# Antibody substitutions at a helical site on a Nocardia protein

The target was a DUF3263 domain-containing protein from Nocardia.

Target sequence: MNRHENDILEFATAWAPYGGNDAEAFVRFGLSSREFHTRLLRLLCSPAARILANTTVARLRAQCVDRLEHR

Its site was largely helical, with arginines interspersed among nonpolar side chains. The binder was an antibody Fv comprising heavy-chain (HC) and light-chain (LC) variable domains.

Starting design: VH: QVQLVQSGAEVKKPGASVKVSCKGSGYLFFIYILHWVRQAPGQRLEWIGEILPAVGELKYNQKFKGRVTLTVDISASTAYMELSSLRSEDTAVYYCARFETDVSFDIWGQGTLVTVSS VL: DVVMTQSPLSLPVTPGEPASISCRSSQSLVNSYGIQELNWYLQKPGQSPQLLIYGASNRFSGVPDRFSGSGSGTDFTLKISRVEAEDVGVYYCMQEYFEPFTFGQGTKVEIK

Co-folded model of the target and the binder:
Amino acid sequence: MNRHENDILEFATAWAPYGGNDAEAFVRFGLSSREFHTRLLRLLCSPAARILANTTVARLRAQCVDRLEHR
Amino acid sequence: QVQLVQSGAEVKKPGASVKVSCKGSGYLFFIYILHWVRQAPGQRLEWIGEILPAVGELKYNQKFKGRVTLTVDISASTAYMELSSLRSEDTAVYYCARFETDVSFDIWGQGTLVTVSS
Amino acid sequence: DVVMTQSPLSLPVTPGEPASISCRSSQSLVNSYGIQELNWYLQKPGQSPQLLIYGASNRFSGVPDRFSGSGSGTDFTLKISRVEAEDVGVYYCMQEYFEPFTFGQGTKVEIK
């Protein structure tokens, strides 16, 4: 897992209790809500997410499903 | 019951294409990466590629450069692997497998034998 | 590509005896958090592969405790403490730290 991917996971983990923060994701990464959650979901479904607690992974997956289905 | 069910065996001539299907059931197909792996007779398993249905993004082994296409039909909970310009060395059993983040390939399809002969 | 090398490639075993299979990778498989991205699969005759061990040492659900995995970095071992008839098949190690994911050659375990 590279530094960019790790930054995405750390950011997502920090904001997970609040349901995410799309505005701050755009400020930090230059990614729209859809772009951010596309990348996040791929990481959550890969070995990269093994460093996260299962409850965090489950919460973040639910966040991704919600954001990606609301278009 | 979580399972992956693949299409039946195929016999093809060199130069043709084959499309193998893999239908998932008993789980939320949408958010698991599905992988394709093959095994030629007497050979080791070989990774072909992967697709995440939710976003349609895919990766594949560069050794299949330009010959493999991975697609999904989310409404049917079905993934497809198409291999074109078939050669005799493409004779193999083709598997789909679900990747579970915490463990690895926890569910495998039953395999699809593709035989390429003249 | 990361090369995975198994030994032995053929392992005839007397029932009830132990078996040991080695797997070596051309690059370290430990991630920055100490997780070993190395798995073991069994392919029984005529069947799809089935997961036995993940993360080098964790038994997958339903796998008997006679199977154990160990090792780190580039050297890994699968042990079967007491081989049974249903353990016959080909054992593969697989790495999932580097893309493409790569498998060992396989070790055919059979009853002699």
């Amino acid at each position: 897992m590279n530094r960019h991917e790790n930054d995405i996971l750390e950011f997502a983990t920090a904001w997970a209790p609040y349901g995410g923060n799309d505005a701050e994701a755009f400020v930090r990464f230059g990614l729209s809500s859809r772009e951010f959650h596309t990348r996040l979901l791929r990481l959550l479904c890969s070995p990269a997410a093994r460093i996260l607690a299962n409850t965090t992974v489950a919460r973040l997956r639910a966040q991704c499903v919600d954001r990606l289905e609301h278009r | 019951q979580v399972q992956l069910v693949q299409s039946g065996a195929e016999v093809k001539k060199p130069g043709a294409s084959v499309k193998v299907s893999c239908k998932g059931s008993g789980y939320l197909f949408f958010i698991y990466i599905l992988h394709w792996v093959r095994q030629a007779p007497g050979q080791r398993l070989e990774w072909i590629g992967e697709i995440l249905p939710a976003v349609g993004e895919l990766k594949y082994n560069q050794k299949f450069k330009g010959r493999v296409t991975l697609t999904v039909d989310i409404s049917a909970s079905t993934a497809y692997m198409e291999l074109s310009s078939l050669r005799s060395e493409d004779t193999a059993v083709y598997y789909c497998a679900r990747f579970e983040t915490d463990v690895s390939f926890d569910i495998w399809g039953q395999g699809t034998l593709v035989t390429v002969s003249s | 590509d990361v090369v995975m090398t198994q030994s032995p490639l053929s392992l005839p075993v007397t029932p009830g005896e132990p078996a040991s299979i080695s797997c070596r990778s051309s690059q370290s498989l430990v991630n920055s958090y100490g997780i070993q991205e190395l798995n073991w699969y069994l392919q029984k005759p005529g069947q799809s592969p089935q997961l036995l061990i993940y993360g080098a040492s964790n038994r997958f659900s339903g796998v008997p405790d006679r199977f154990s995995g160990s090792g780190s970095g580039t050297d890994f071992t699968l042990k079967i403490s007491r081989v049974e008839a249903e353990d016959v098949g080909v054992y593969y190690c697989m790495q999932e730290y580097f893309e493409p994911f790569t498998f060992g050659q396989g070790t055919k375990v059979e009853i002699k």

Binder residues carry an HC or LC prefix, and unprefixed residues belong to the target. Numbering runs sequentially along each chain. Each mutant was compared with the template, the best design up to that point. All structures and binding effects were computed, not measured.

## 1. HC I31Y

HC Ile31, in CDR-H1, only grazed Cys45, Arg61 and Val65. With I31Y, the binder was expected to bind more tightly, and this mutant became the template.

HC Tyr31 lay against Leu41, Val65 and Glu69, hydrogen-bonded to Glu69 and made a backbone hydrogen bond with Arg61. Its longer reach and polar tip probably suited a nonpolar patch bordered by an acid.

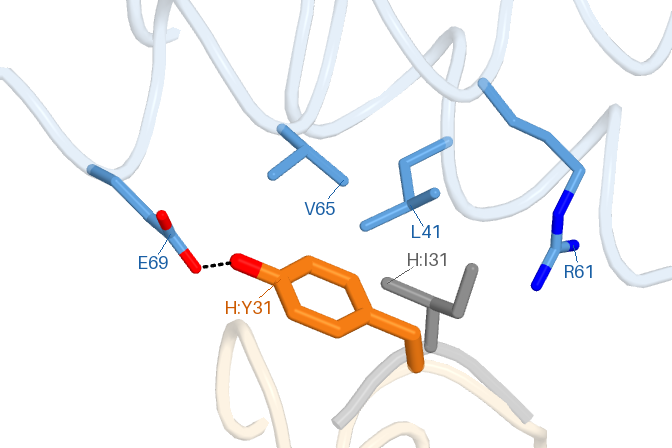
HC I31Y with Leu41, Arg61, Val65 and Glu69, showing the old side chain in gray, the new in orange and target residues in blue. Throughout, dashed lines are the polar contacts of just the one model drawn; a bond that most other predictions lack is treated as absent in the text.

## 2. HC Y32E and LC F101M

HC Tyr32 brushed Arg61, and LC Phe101 lightly touched Pro47. Predicted binding after both substitutions was reduced, so the template stayed.

Neither replacement held a steady contact. The rings may have supported their loops, but their separate contributions could not be told apart.

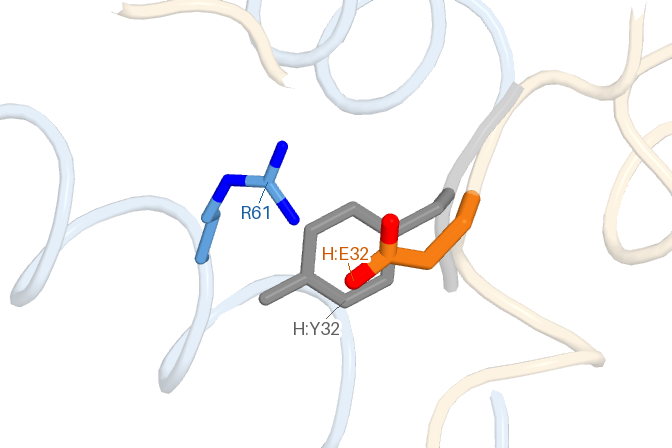
HC Y32E with Arg61.

## 3. HC S104D

HC Ser104, in CDR-H3, scarcely reached Arg50. The S104D substitution compromised predicted affinity and was dropped.

HC Asp104 formed a salt bridge with Arg50, but among several shifts elsewhere, HC Tyr31 lost its hydrogen bond to Glu69. Arg50 already paired with LC Glu37 and LC Glu96, so a third acid may have crowded like charges together.

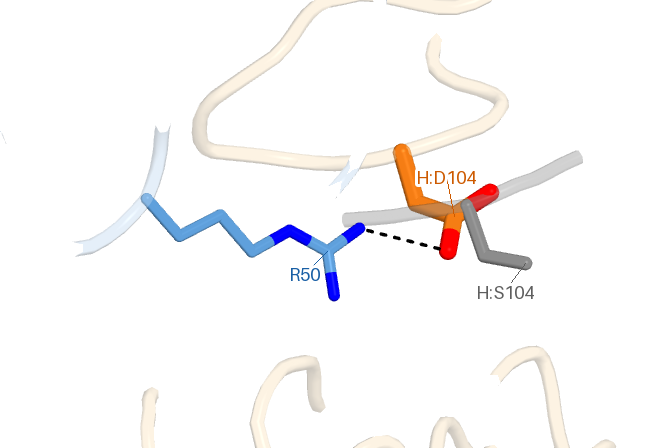
HC S104D with Arg50.

## 4. HC F99V

HC Phe99, in CDR-H3, rested on Ser46 and Pro47. With F99V, the binder was expected to bind far less tightly, and the template was retained.

The mutant could not be placed reliably on the target, leaving its contacts unknown. Aromatic faces stack well against proline, and valine was probably too short to fill that space.

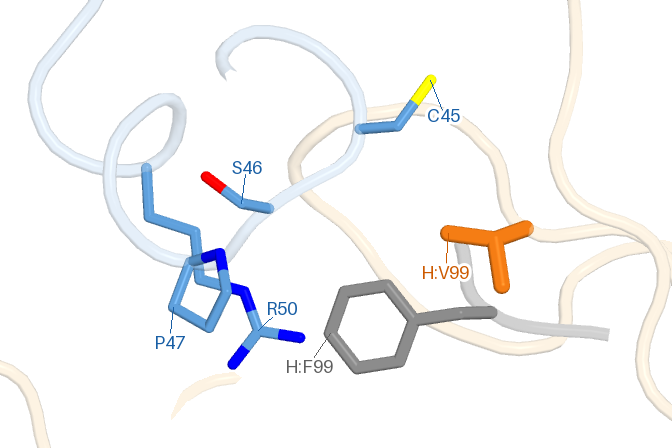
HC F99V with Cys45, Ser46, Pro47 and Arg50.

## 5. HC L52Y

HC Leu52, in CDR-H2, nestled against Leu41 and Arg42. Predicted binding after L52Y was greatly reduced, so leucine remained.

No dependable binding geometry emerged. A bulky, rigid tyrosine may not have fitted where leucine met the helix.

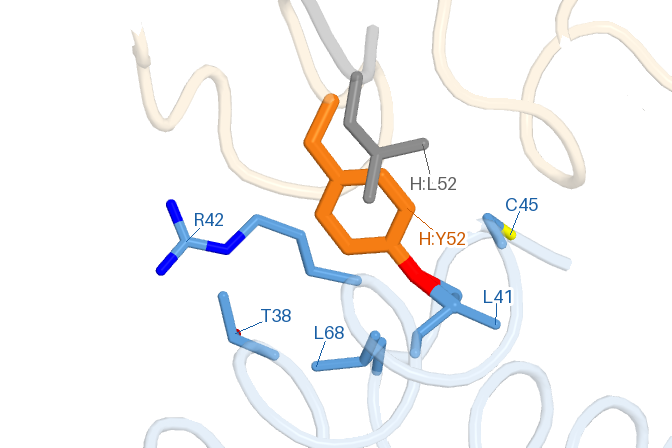
HC L52Y with Thr38, Leu41, Arg42, Cys45 and Leu68.

## 6. HC D102F

HC Asp102, in CDR-H3, made only glancing contact with Arg50 and Asn54. The D102F substitution boosted predicted affinity and entered the template.

HC Phe102 spread across Arg50, Asn54 and Val57. Burying this surface apparently outweighed the loss of backbone hydrogen bonds between HC Thr101 and Cys45 and between HC Val103 and Arg50.

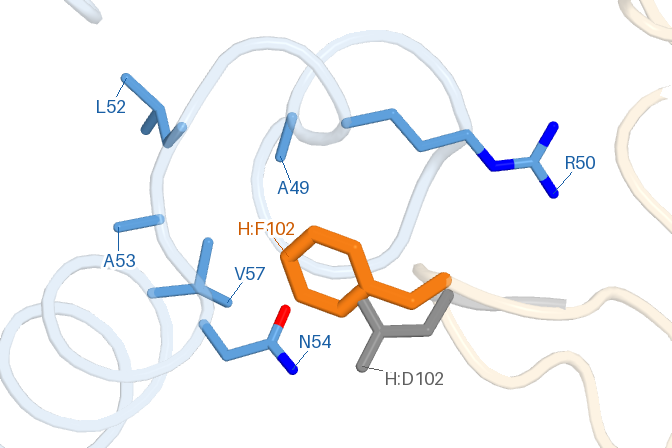
HC D102F with Arg50, Asn54, Val57 and their neighbors.

## 7. HC L52A and LC Y33D

HC Leu52 contacted Leu41 and Arg42, while LC Tyr33, in CDR-L1, leaned on Ile51. With both substitutions, the binder was expected to bind less tightly, and neither was kept.

HC Ala52 had no stable contact, whereas LC Asp33 still met Ile51. Either a gap left by alanine or a charge beside nonpolar Ile51 could have been responsible.

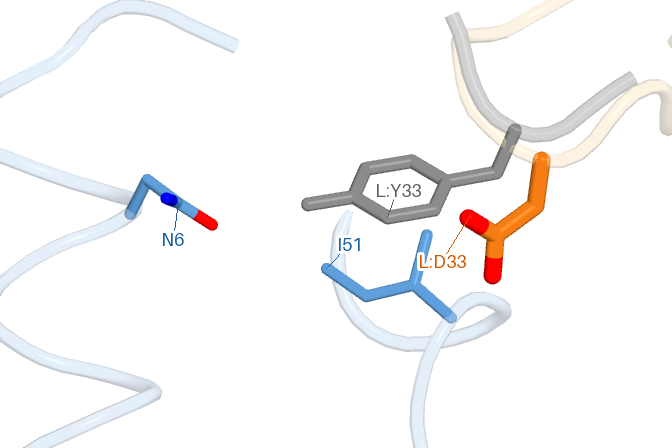
LC Y33D with Asn6 and Ile51.

## 8. HC Y32E and HC T101V

HC Tyr32 grazed Cys45 and Arg61. HC Thr101 touched Ala49, hydrogen-bonded to the Leu44 backbone and made a backbone hydrogen bond with Arg50. Predicted binding after the pair was reduced, and the template stood.

HC Glu32 gained a salt bridge to Arg61, while HC Glu57 lost its bridge to Arg42. HC Val101 met Cys45 and Ser46 and kept the Arg50 bond, but lacked a hydroxyl for Leu44. That loss was a plausible cost, although neither substitution was tested alone.

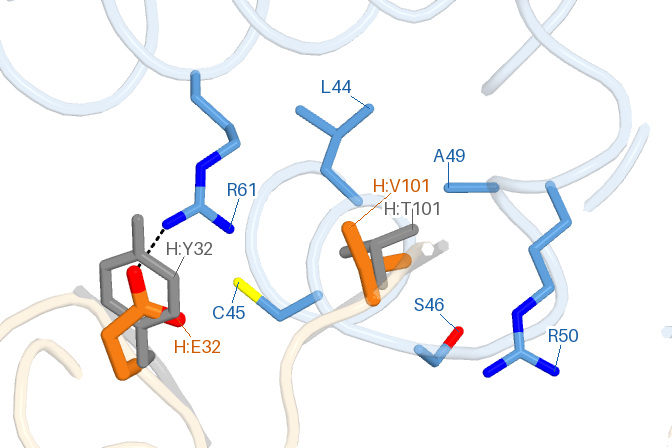
HC T101V and HC Y32E with Leu44, Cys45, Ser46, Ala49, Arg50 and Arg61.

## 9. LC I35F

LC Ile35, in CDR-L1, lay against Arg50 and Ile51. The I35F substitution left predicted affinity about the same and was not adopted.

LC Phe35 retained only the Arg50 contact. With small gains and losses elsewhere, the larger side chain seemed to offer no net advantage.

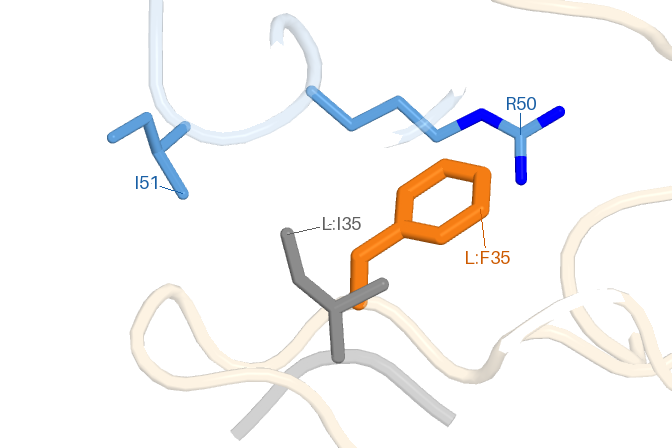
LC I35F with Arg50 and Ile51.

## 10. HC L58E

HC Leu58, in CDR-H2, hardly touched Arg42. With L58E, the binder was expected to bind about as tightly, so the template stayed.

HC Glu58 remained just as marginal and formed no salt bridge. Its charge was presumably too poorly positioned to help.

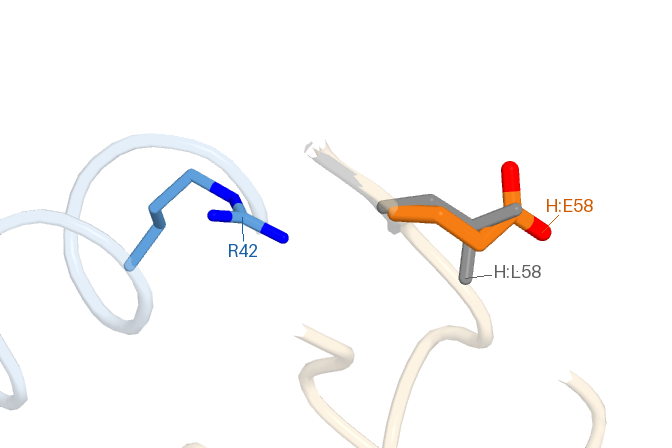
HC L58E with Arg42.

## 11. HC E57S and LC E37F

HC Glu57 touched Thr38 and held Arg42 through a salt bridge and a backbone hydrogen bond. LC Glu37, in CDR-L1, formed a salt bridge with Arg50. Predicted binding after both substitutions improved, making this mutant the template.

Both bridges disappeared. HC Ser57 rested against Arg42, and LC Phe37 covered Pro47 and Arg50. Burying an acid carries a cost in lost hydration, so a ring may have served better while LC Glu96 still balanced Arg50. This mutant alone could not apportion the credit.

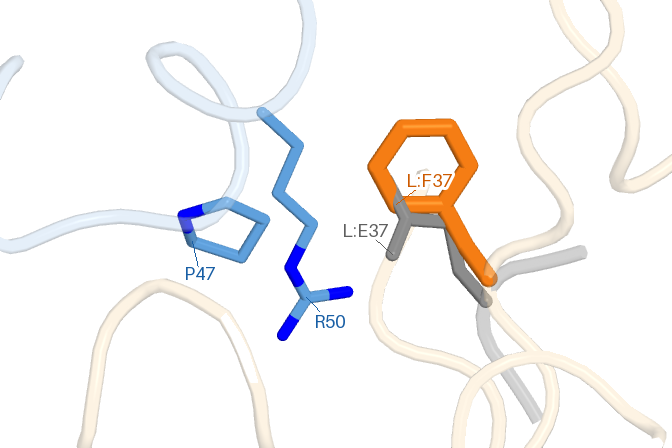
LC E37F with Pro47 and Arg50.

## 12. HC L52K

HC Leu52 now contacted Leu41, Arg42 and Cys45. The L52K substitution severely compromised predicted affinity and was discarded.

HC Lys52 still reached Leu41 and Cys45 but lost Arg42. A positive charge on a nonpolar patch beside arginine was probably costly. Together with the tyrosine and alanine mutants, this suggested a need for a medium-sized hydrophobic side chain.

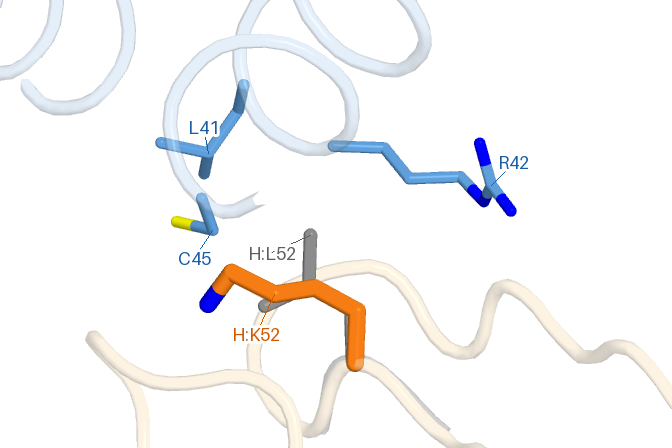
HC L52K with Leu41, Arg42 and Cys45.

## 13. HC S57E and HC L58A

HC Ser57 touched Arg42, while HC Leu58 had no persistent contact. With both substitutions, the binder was expected to bind about as tightly, and the template was kept.

HC Glu57 regained its salt bridge and backbone hydrogen bond with Arg42, which HC Ala58 merely brushed. HC Tyr31 lost its backbone bond with Arg61. The restored bridge apparently brought little net benefit.

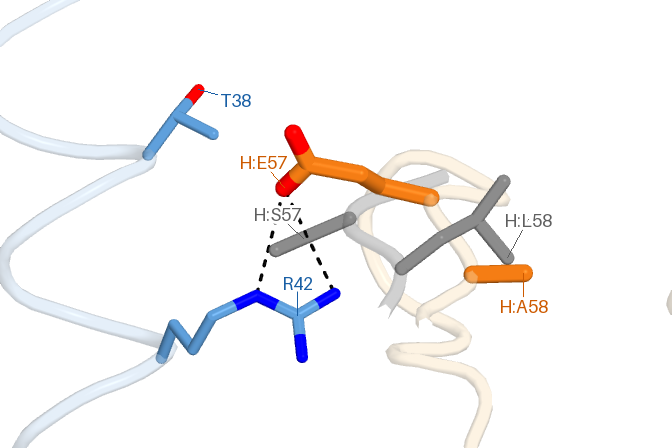
HC S57E and HC L58A with Thr38 and Arg42.

## 14. HC F30T

HC Phe30, in CDR-H1, had touched Val65 and Glu69 in the starting design but held no steady contact in the template. Predicted binding after F30T was essentially unchanged, and phenylalanine stayed.

HC Thr30 was equally disengaged, suggesting that this peripheral position did not require a ring.

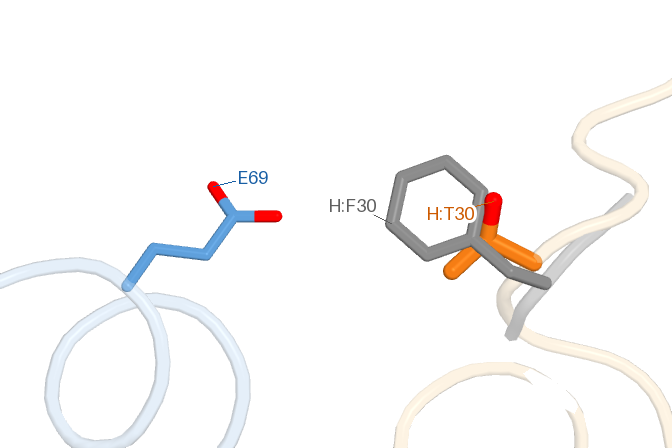
HC F30T with Glu69.

## 15. HC L58A

HC Leu58 lacked a stable partner on the target. The L58A substitution alone had little effect on predicted affinity and was not carried forward.

HC Ala58 only skimmed Arg42. Its neutrality implied that HC S57E had also been roughly neutral in mutant 13, making LC E37F the likely source of the gain in mutant 11.

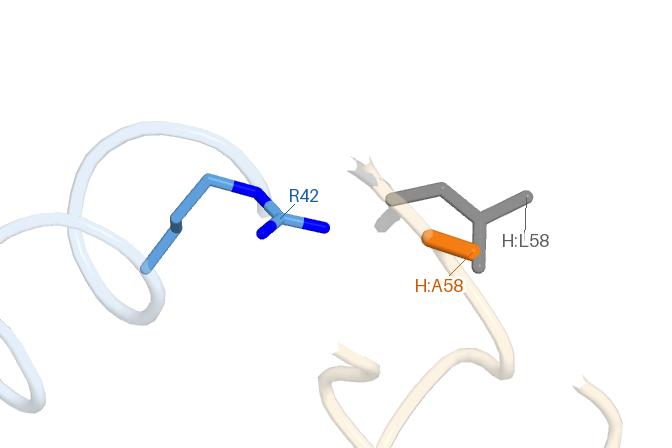
HC L58A with Arg42.

## 16. LC I35Q

LC Ile35 sat against Arg50 and Ile51. With I35Q, the binder was expected to bind about as tightly, leaving the template unchanged.

LC Gln35 stayed against Arg50 and hydrogen-bonded to its backbone, but lost Ile51. The polar gain may have offset the nonpolar loss.

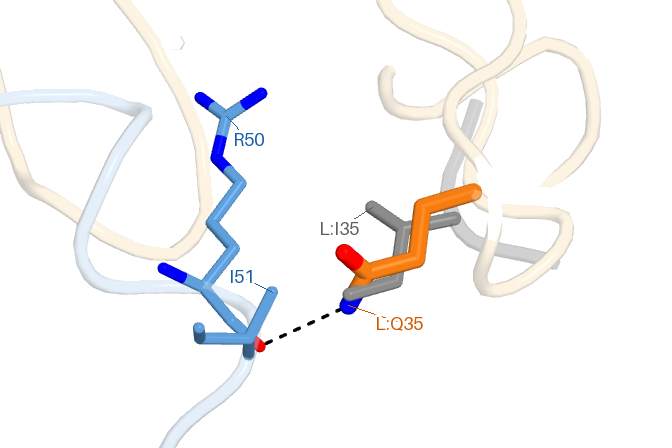
LC I35Q with Arg50 and Ile51.

## The best design and what the target favored

Mutant 11 was the best overall, carrying HC I31Y, HC E57S, HC D102F and LC E37F. Its predicted binding was far better than that of the starting design, and its interface was modelled with confidence.

Final design: VH: QVQLVQSGAEVKKPGASVKVSCKGSGYLFFYYILHWVRQAPGQRLEWIGEILPAVGSLKYNQKFKGRVTLTVDISASTAYMELSSLRSEDTAVYYCARFETFVSFDIWGQGTLVTVSS VL: DVVMTQSPLSLPVTPGEPASISCRSSQSLVNSYGIQFLNWYLQKPGQSPQLLIYGASNRFSGVPDRFSGSGSGTDFTLKISRVEAEDVGVYYCMQEYFEPFTFGQGTKVEIK

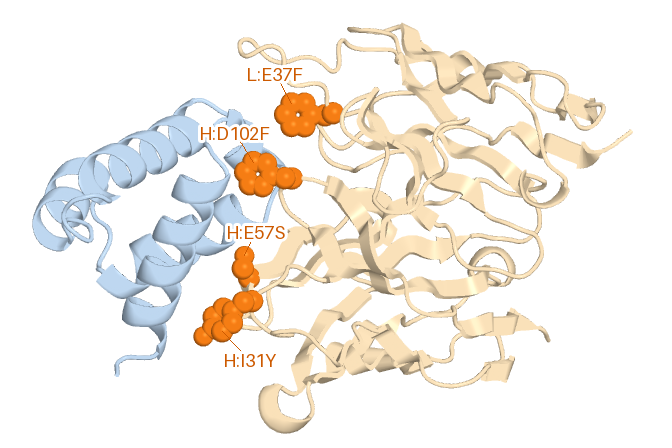
The final complex, with the target in pale blue, the binder in pale orange and side chains that differ from the start as orange spheres.

The predictions favored aromatic side chains at the main contacts: HC Tyr31 at Val65 and Glu69, HC Phe99 at Ser46 and Pro47, HC Phe102 across Arg50, Asn54 and Val57, and probably LC Phe37 at Pro47 and Arg50. Beside Leu41, Arg42 and Cys45, they favored the medium-sized, nonpolar HC Leu52. Support for the HC Thr101 hydroxyl and the rings of HC Tyr32, LC Tyr33 and LC Phe101 was weaker, coming only from paired substitutions. HC positions 30, 57 and 58 and LC position 35 tolerated the replacements tried.

The changes to avoid, by these predictions, were shrinking HC Phe99, putting a bulky ring or positive charge at HC position 52, and crowding acids around Arg50. Despite the site's arginines, the favored design relied mainly on close packing and hydrogen bonds, with LC Glu96 supplying a salt bridge to Arg50.